Engineer: The target is an AraC family transcriptional regulator from Paraflavitalea: MKEVSTLSHQDLEKVLEAARIIENNLKYHYRIPELAEKLLINKNKLKEDFKTAFGIGPYAFLLQKRLEKAKILLMADVNIRSIALSLGFVGYHAETNFIKFFKKNMHQPPAAWRRDQLKNGRIEEANKQSA

The starting antibody Fv, numbered sequentially along each chain, is: VH: DVQLQESGPSLVKPSQTLSLTCSVTGDSVTNPLWSWIRKFPGNRLEYMGYVLGGGDTYYNPSLKSRISITRDTSKNQYYLDLNSVTTEDTATYYCANILKNYWGQGTLVTVSA VL: DIVLTQSPATLSVTPGNSVSLSCRASQSVSTYLHWYQQKSHESPRLLIKAASTLLSGIPSRFSGSGSGTDFTLSINSVETEDFGMYFCQQSLSRLLTFGGGTKLEIK

Computed backbone of the complex, before any changes:
């Protein structure tokens, strides 16, 4: 049994460009009509093609990339509020909403996750310095 | 930095299934268009097919349902299964992502009794 | 299938001379035609994408031209590291196809 893709390589190129647009500005939530206009493609086609190509929709993709970036920033010891603001969590509840987002996806708060990850890095660095 | 590495047997007997693994580092197999390409003796290149992030596939019609391309997102690997091989399937097999210009180093698979 | 016919099959050249390699498509591929170099024991290396766009890191002596059905890869002043196989590849159709290749060898 085989599944047959209906996407052309030109369709895939437009979907990859949509993904690049999203990744290059994680602060901003591009809506599908806006992406479709930038790429000169029908909005319903973009929605379908993106889901087919990536297995998830553009918003889910944005959230996945925000989470990946959050982990990088946590390992770089960036404070939680700065991370939240840089990833589009803004306003009065920005930090709280980021913490809820991270905890939902990682099953522990950002500070606890960072502490566990930095412990491994500090052990390696301490070993180099003790020599 | 993205690297693709093929692994699997270098010798397969006729009528068996050729099974290869591509290990991907630096990018996710949930991105689109992870492909297999082979180069025959005599330098002819053949595009075998691809898998997309949603699981949809496309296969070269010349392979007539002998081919299956699958993936394991937890291992960040994707796979080639080619059934009922003959000596004509002897080739160097590459994993690749053409749109991102990623190529593995290639692995020679010989089909011989 | 879109068939790509490359000519000549073998091209012998003295380093310093210029050459042109031909690729003809059985039907229009617009500008969705790409050029690869492959040396012995190496993976294909993309030189030119979309008929004429030179990839970063590829020497400027390489250039590509054409659209539709007739395409040319030109190498101005061939150097010894340029010897090897050259393939064109189209991406208009879902079934990507390659040309049969041109072997560039020392005269």
């Amino acid at each position: 049994m085989k599944e047959v893709s209906t996407l052309s390589h030109q369709d895939l190129e437009k979907v990859l460009e949509a993904a690049r647009i999203i990744e290059n500005n994680l602060k901003y939530h591009y809506r599908i009509p806006e992406l479709a206009e930038k790429l000169l493609i029908n909005k319903n086609k973009l929605k379908e093609d993106f889901k087919t190509a990536f297995g998830i929709g553009p918003y889910a993709f944005l959230l996945q990339k925000r989470l990946e970036k959050a982990k990088i920033l946590l390992m770089a010891d960036v404070n939680i509020r700065s991370i939240a603001l840089s990833l589009g969590f803004v306003g009065y509840h920005a930090e709280t909403n980021f913490i809820k987002f991270f905890k939902k996806n990682m099953h522990q708060p950002p500070a606890a996750w960072r502490r566990d990850q930095l412990k491994n890095g500090r052990i390696e660095e301490a070993n180099k310095q003790s020599a | 930095d993205v690297q693709l590495q093929e692994s699997g047997p270098s010798l397969v007997k006729p009528s068996q299934t050729l099974s290869l693994t591509c290990s991907v580092t630096g990018d996710s197999v949930t991105n689109p268009l992870w492909s297999w390409i082979r180069k025959f003796p005599g330098n002819r290149l053949e595009y075998m097919g691809y898998v997309l992030g949603g699981g949809d596939t496309y296969y070269n019609p010349s392979l007539k349902s002998r081919i299956s391309i699958t993936r394991d997102t937890s291992k960040n690997q994707y796979y080639l299964d080619l059934n009922s091989v003959t000596t004509e399937d002897t080739a160097t097999y590459y994993c690749a992502n053409i749109l991102k210009n990623y190529w593995g180093q290639g692995t020679l698979v010989t089909v011989s009794a | 299938d879109i068939v790509l016919t490359q000519s000549p099959a073998t091209l012998s050249v003295t380093p310093g001379n210029s050459v042109s390699l031909s690729c003809r498509a059985s039907q229009s591929v617009s500008t969705y035609l790409h050029w690869y170099q492959q040396k012995s024991h190496e993976s294909p290396r993309l030189l030119i994408k979309a008929a004429s766009t030179l990839l970063s890191g590829i020497p400027s002596r390489f250039s590509g031209s054409g659209s539709g059905t007739d395409f040319t890869l030109s190498i101005n002043s061939v150097e010894t590291e340029d010897f090897g196989m050259y393939f064109c590849q189209q991406s208009l159709s879902r079934l990507l196809t390659f040309g049969g290749g041109t072997k560039l060898e020392i005269k």

Analyst: All structures and outcomes here are computed predictions, not measurements.

Engineer: Do VH N31D and VL R94K together hurt or help binding?

Analyst: They are predicted to hurt badly, leaving no reliable pose. In the starting design, our reference, VH N31 rests against target F54, while VL R94 lies along target T6 and L7 and hydrogen-bonds to S5 and H9. Lysine keeps the charge but lacks arginine's flat, bond-rich tip, and aspartate brings charge near an aromatic ring. Either could be responsible.

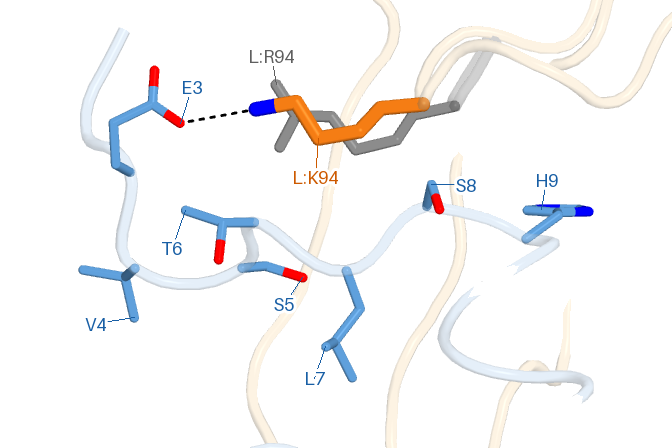
VL R94K beside target E3 to H9, with the old side chain gray, the new one orange and target residues blue. Each close-up shows one of several predicted models, with close polar atoms joined by dashes; the text follows the consensus of the predictions, so the two can differ.

Engineer: Does VH G54P with VL S93Y bind more tightly than the reference?

Analyst: No, far less tightly by prediction, with no settled pose. VH G54 makes a backbone hydrogen bond with target T52, and VL S93 grazes target H9. Proline restricts the loop and has no amide hydrogen to donate, though the bulky tyrosine could also interfere.

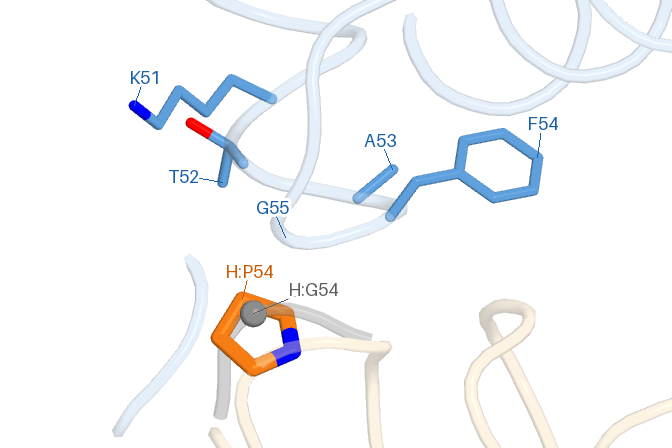
VH G54P beside target K51 to G55.

Engineer: True or false: with VH N31S, D56N and T57V, the antibody binds less well.

Analyst: False; it is predicted to bind better and becomes the reference. VH D56 sat near target E3, negative against negative, and neutral N56 now rests on that glutamate. VH V57 keeps the backbone bonds to target E3 and S5, while VH S31 only brushes target L16 and F54. VH G54 switches its bond from target T52 to A53. Relief of repulsion is a plausible explanation, but no mutation is isolated.

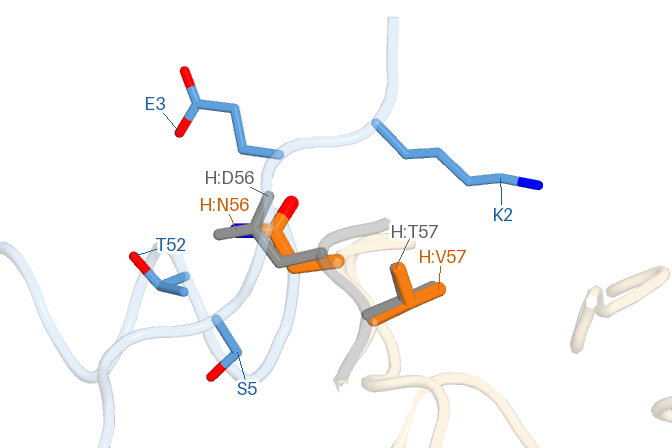
VH T57V and D56N beside target K2, E3, S5 and T52.

Engineer: Is VH G53D with VL L55M a stronger binder?

Analyst: No, it is modelled as much weaker, without a dependable pose. VH G53, in CDR-H2, bonds backbone to backbone with target A53, whereas VL L55 has no lasting target contact. An added side chain might not fit this version of the interface.

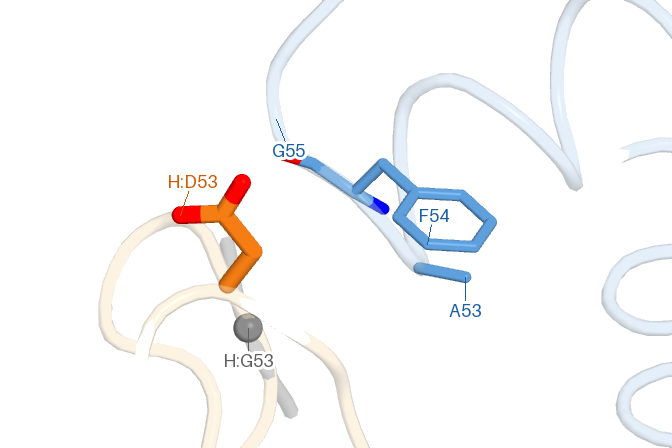
VH G53D beside target A53, F54 and G55.

Engineer: Rate VH G53D and Y58F plus VL S93D as positive, negative or null for affinity.

Analyst: Strongly negative, the prediction says, and the pose is uncertain. In the reference, VH Y58 has no regular target contact and VL S93 only skims target H9. Suspicion falls on the shared G53D, though it has company both times.

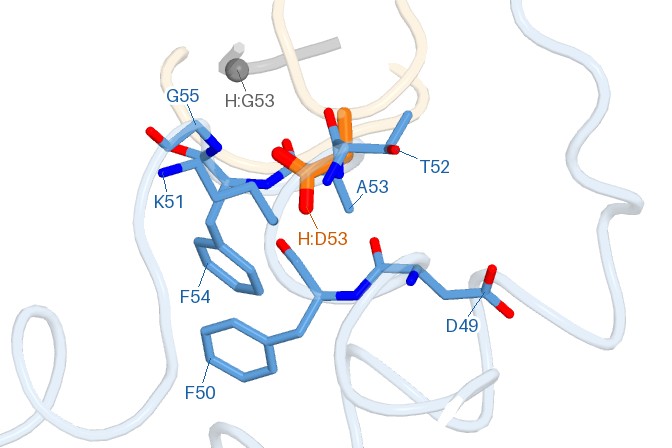
VH G53D, overlaid on the earlier design's pose, beside target D49 to G55.

Engineer: Do just VH G53D and Y58F bind less or more avidly than the reference?

Analyst: Far less avidly, as computed, again with no trustworthy pose. So the drop does not need VL S93D. Disturbing the bond between VH G53 and target A53 remains a possible cause.

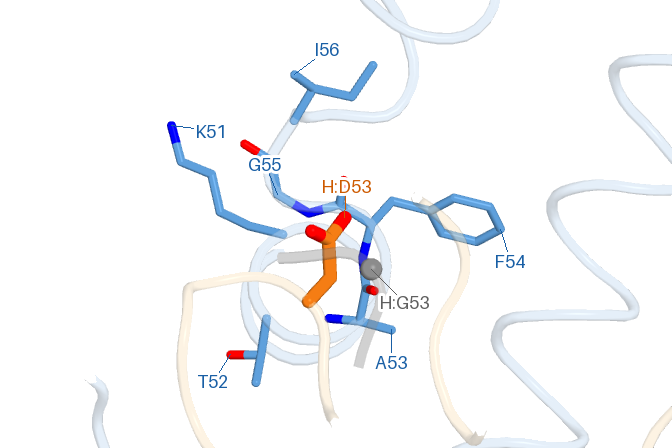
VH G53D, overlaid on the earlier design's pose, beside target K51 to I56.

Engineer: Do VH L52N and L99Q help or hurt?

Analyst: They are expected to hurt greatly, and no clear pose emerges. VH L52 sits against target L12 and T52, and VH L99, in CDR-H3, covers target L12, E13 and L16. Polar amides probably make poor partners for those helical leucines, although the two mutations cannot be separated.

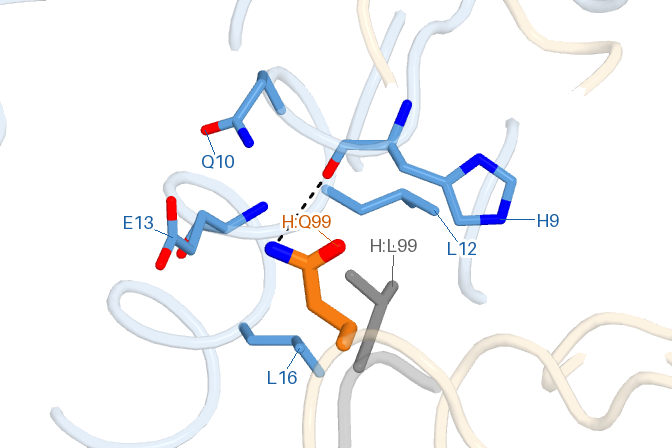
VH L99Q beside target H9, Q10, L12, E13 and L16.

Engineer: Does VH T30F with VL R94Y bind more tightly?

Analyst: No, predicted binding is much looser. VH F30 merely brushes target A53 and F54, as threonine did. VL Y94 lies along target T6 to S8 and bonds to the T6 backbone, but loses arginine's bonds to target S5 and H9. That loss may matter, and a new bond from VH S68 to target K2 does not rescue the variant.

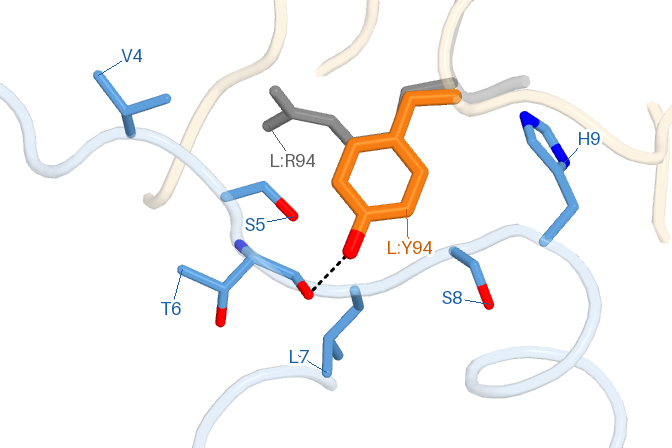
VL R94Y beside target V4 to H9.

Engineer: True or false: VH S31R with VL K49N binds less well.

Analyst: True, far less well in the model, which cannot place it reliably. VL K49, a framework residue, forms a salt bridge with target E13 that asparagine cannot reproduce. Arginine at VH 31 might also crowd target L16 and F54, which serine touches lightly.

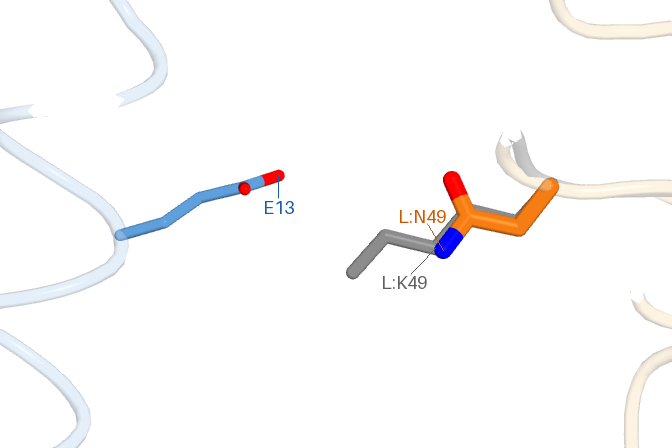
VL K49N, overlaid on the earlier design's pose, beside target E13.

Engineer: Is VH L33A with Y58F a stronger binder?

Analyst: Yes, stronger by prediction, and both mutations enter the reference. VH L33 was only grazing target H9 and L12; alanine keeps just the light touch on L12. VH F58 now brushes target S5, and VH L99 gains contact with target H9. A smaller residue in CDR-H1 may let the helix settle against CDR-H3, but the credit belongs to the pair.

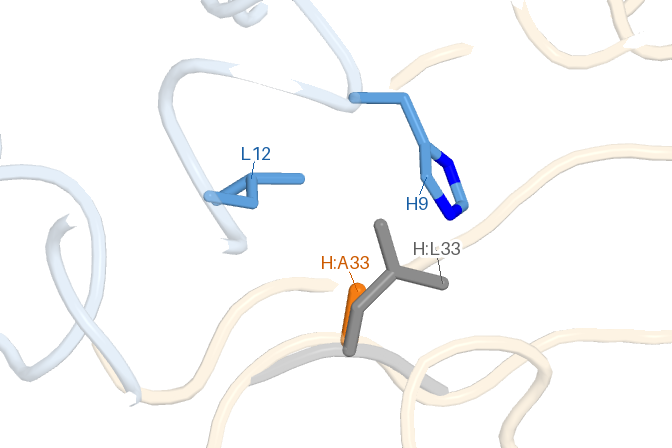
VH L33A beside target H9 and L12.

Engineer: How do VH P32M and L52Y rate for affinity?

Analyst: Most likely very negative, according to the prediction. VH M32 keeps proline's contacts with target L16 and F54, reaches L12 and bonds to the A53 backbone. VH Y52 extends to target T6 and L7. However, VH Y50 loses its hydrogen bond and contact with target S5, and VH G54 switches back from target A53 to T52. The larger residues may gain their contacts by displacing better ones.

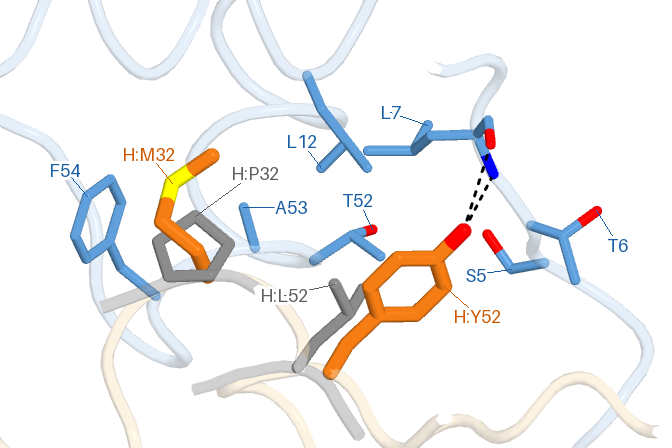
VH L52Y and P32M beside target S5 to L7, L12 and T52 to F54.

Engineer: Does VH L52F with VL Y32L bind less or more avidly?

Analyst: Much less avidly, as modelled. VH F52 keeps target L12 but trades T52 and A53 for V4 and L7, while VL L32 retains little of tyrosine's contact with target Q10. Again VH Y50 lets go of target S5, and VH G54 of target A53. Both aromatic rings at VH 52 accompany these losses, suggesting that leucine's size fits better.

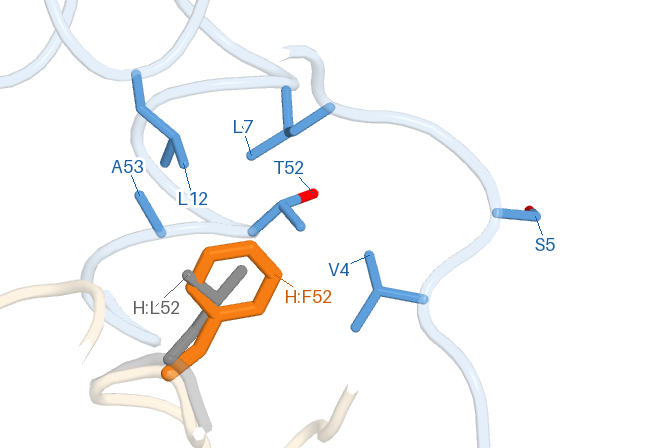
VH L52F beside target V4, S5, L7, L12, T52 and A53.

Engineer: Do VH G53R, VL S91H and VL R94W hurt or help?

Analyst: They hurt severely in the prediction, with no credible pose. All three positions make hydrogen bonds in the reference: VH G53 to target A53, VL S91 to Q10 and VL R94 to S5. Bulkier replacements could disrupt any of them.

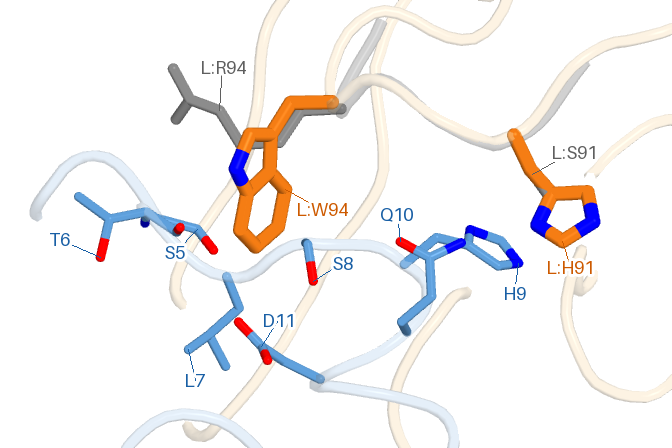
VL R94W and S91H, overlaid on the earlier design's pose, beside target S5 to D11.

Engineer: Does the variant with VH A33F, VH V57W and VL Y32L bind more tightly?

Analyst: No, it is predicted to bind less tightly, though the drop is milder than the earlier ones. VH F33 presses against target H9 and L12, and VL L32 still meets target Q10. VH W57 shifts the backbone pairing from target E3 and S5 to K2 and V4, and VH Y50 loses target S5. That slipped alignment may outweigh the added contacts.

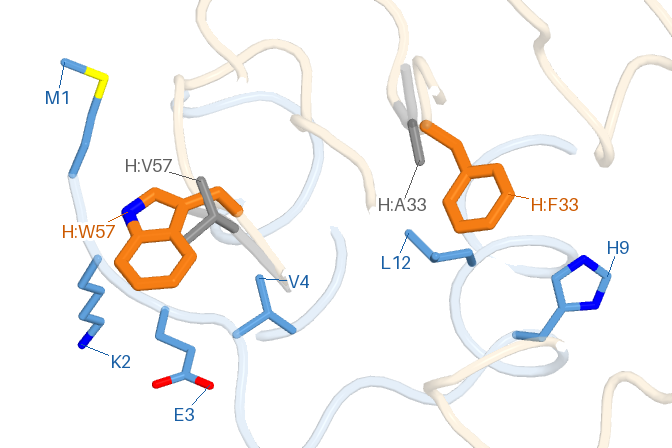
VH V57W and A33F beside target M1 to V4, H9 and L12.

Engineer: True or false: VH G53D with VL L55M binds less well than the present reference.

Analyst: False; predicted binding improves, and both are kept. VH D53 preserves the backbone bond with target A53 and adds contact with F54, while VH T30 now touches target F54 and hydrogen-bonds to E23. VL M55 makes no lasting target contact. VH L52 loses target L12, and VH L99 loses L16.

This same pair fares badly in round four, before VH L33A and Y58F. Y58F does not rescue G53D in round six, so L33A may be what makes room, though the contacts do not establish that.

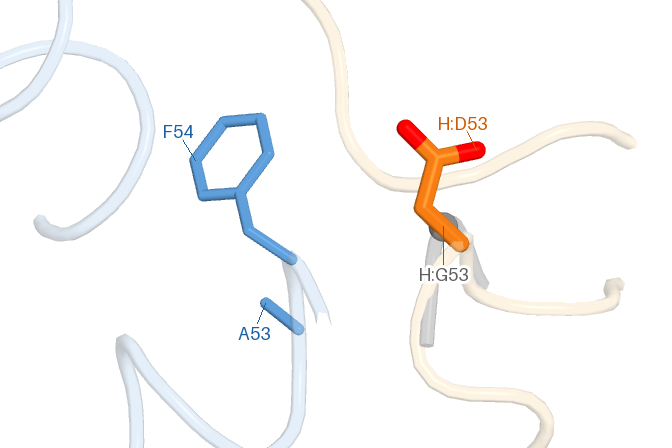
VH G53D beside target A53 and F54.

Engineer: Which design is best overall?

Analyst: This one, with VH N31S, L33A, G53D, D56N, T57V and Y58F plus VL L55M. It is predicted to bind far better than the start, with a confidently modelled interface: VH: DVQLQESGPSLVKPSQTLSLTCSVTGDSVTSPAWSWIRKFPGNRLEYMGYVLDGGNVFYNPSLKSRISITRDTSKNQYYLDLNSVTTEDTATYYCANILKNYWGQGTLVTVSA VL: DIVLTQSPATLSVTPGNSVSLSCRASQSVSTYLHWYQQKSHESPRLLIKAASTLMSGIPSRFSGSGSGTDFTLSINSVETEDFGMYFCQQSLSRLLTFGGGTKLEIK

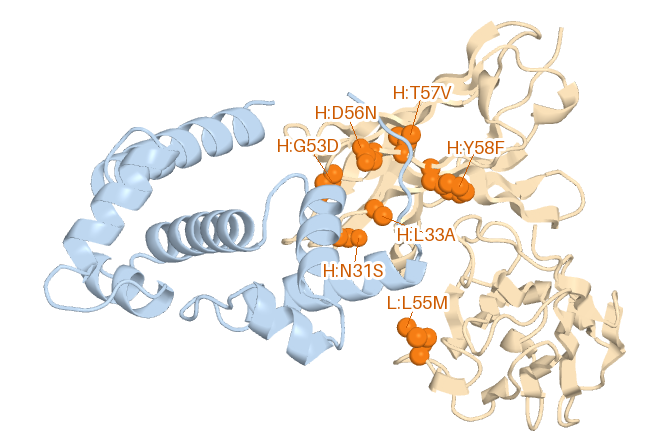
The whole final complex, target pale blue and binder pale orange, with side chains that differ from the start as orange spheres.

Engineer: What does this target want from a binder?

Analyst: The predictions favor three areas of contact. Along the target's N-terminal loop, they favor backbone pairing from a compact VH V57, neutral VH N56 beside target E3, and hydrogen bonds from VH Y50 and VL R94 to target S5.

On the helix bearing target H9 to L16, they favor hydrophobic VH L99, small VH A33, and VL S91 and Y32 at target Q10. Around target T52 to F54, they favor VH P32 and L52 for close packing, backbone bonds from VH D53 and G54, and polar VH T30 reaching target E23 and K65.

They disfavor variants with aromatic or polar replacements at VH 52, glutamine at VH 99, proline at VH 54, replacements for VL R94 or K49, or bulk that shifts the backbone pairing. All of these come in combinations, so individual blame is uncertain, and a mutation disfavored in one background can be part of a gain in another.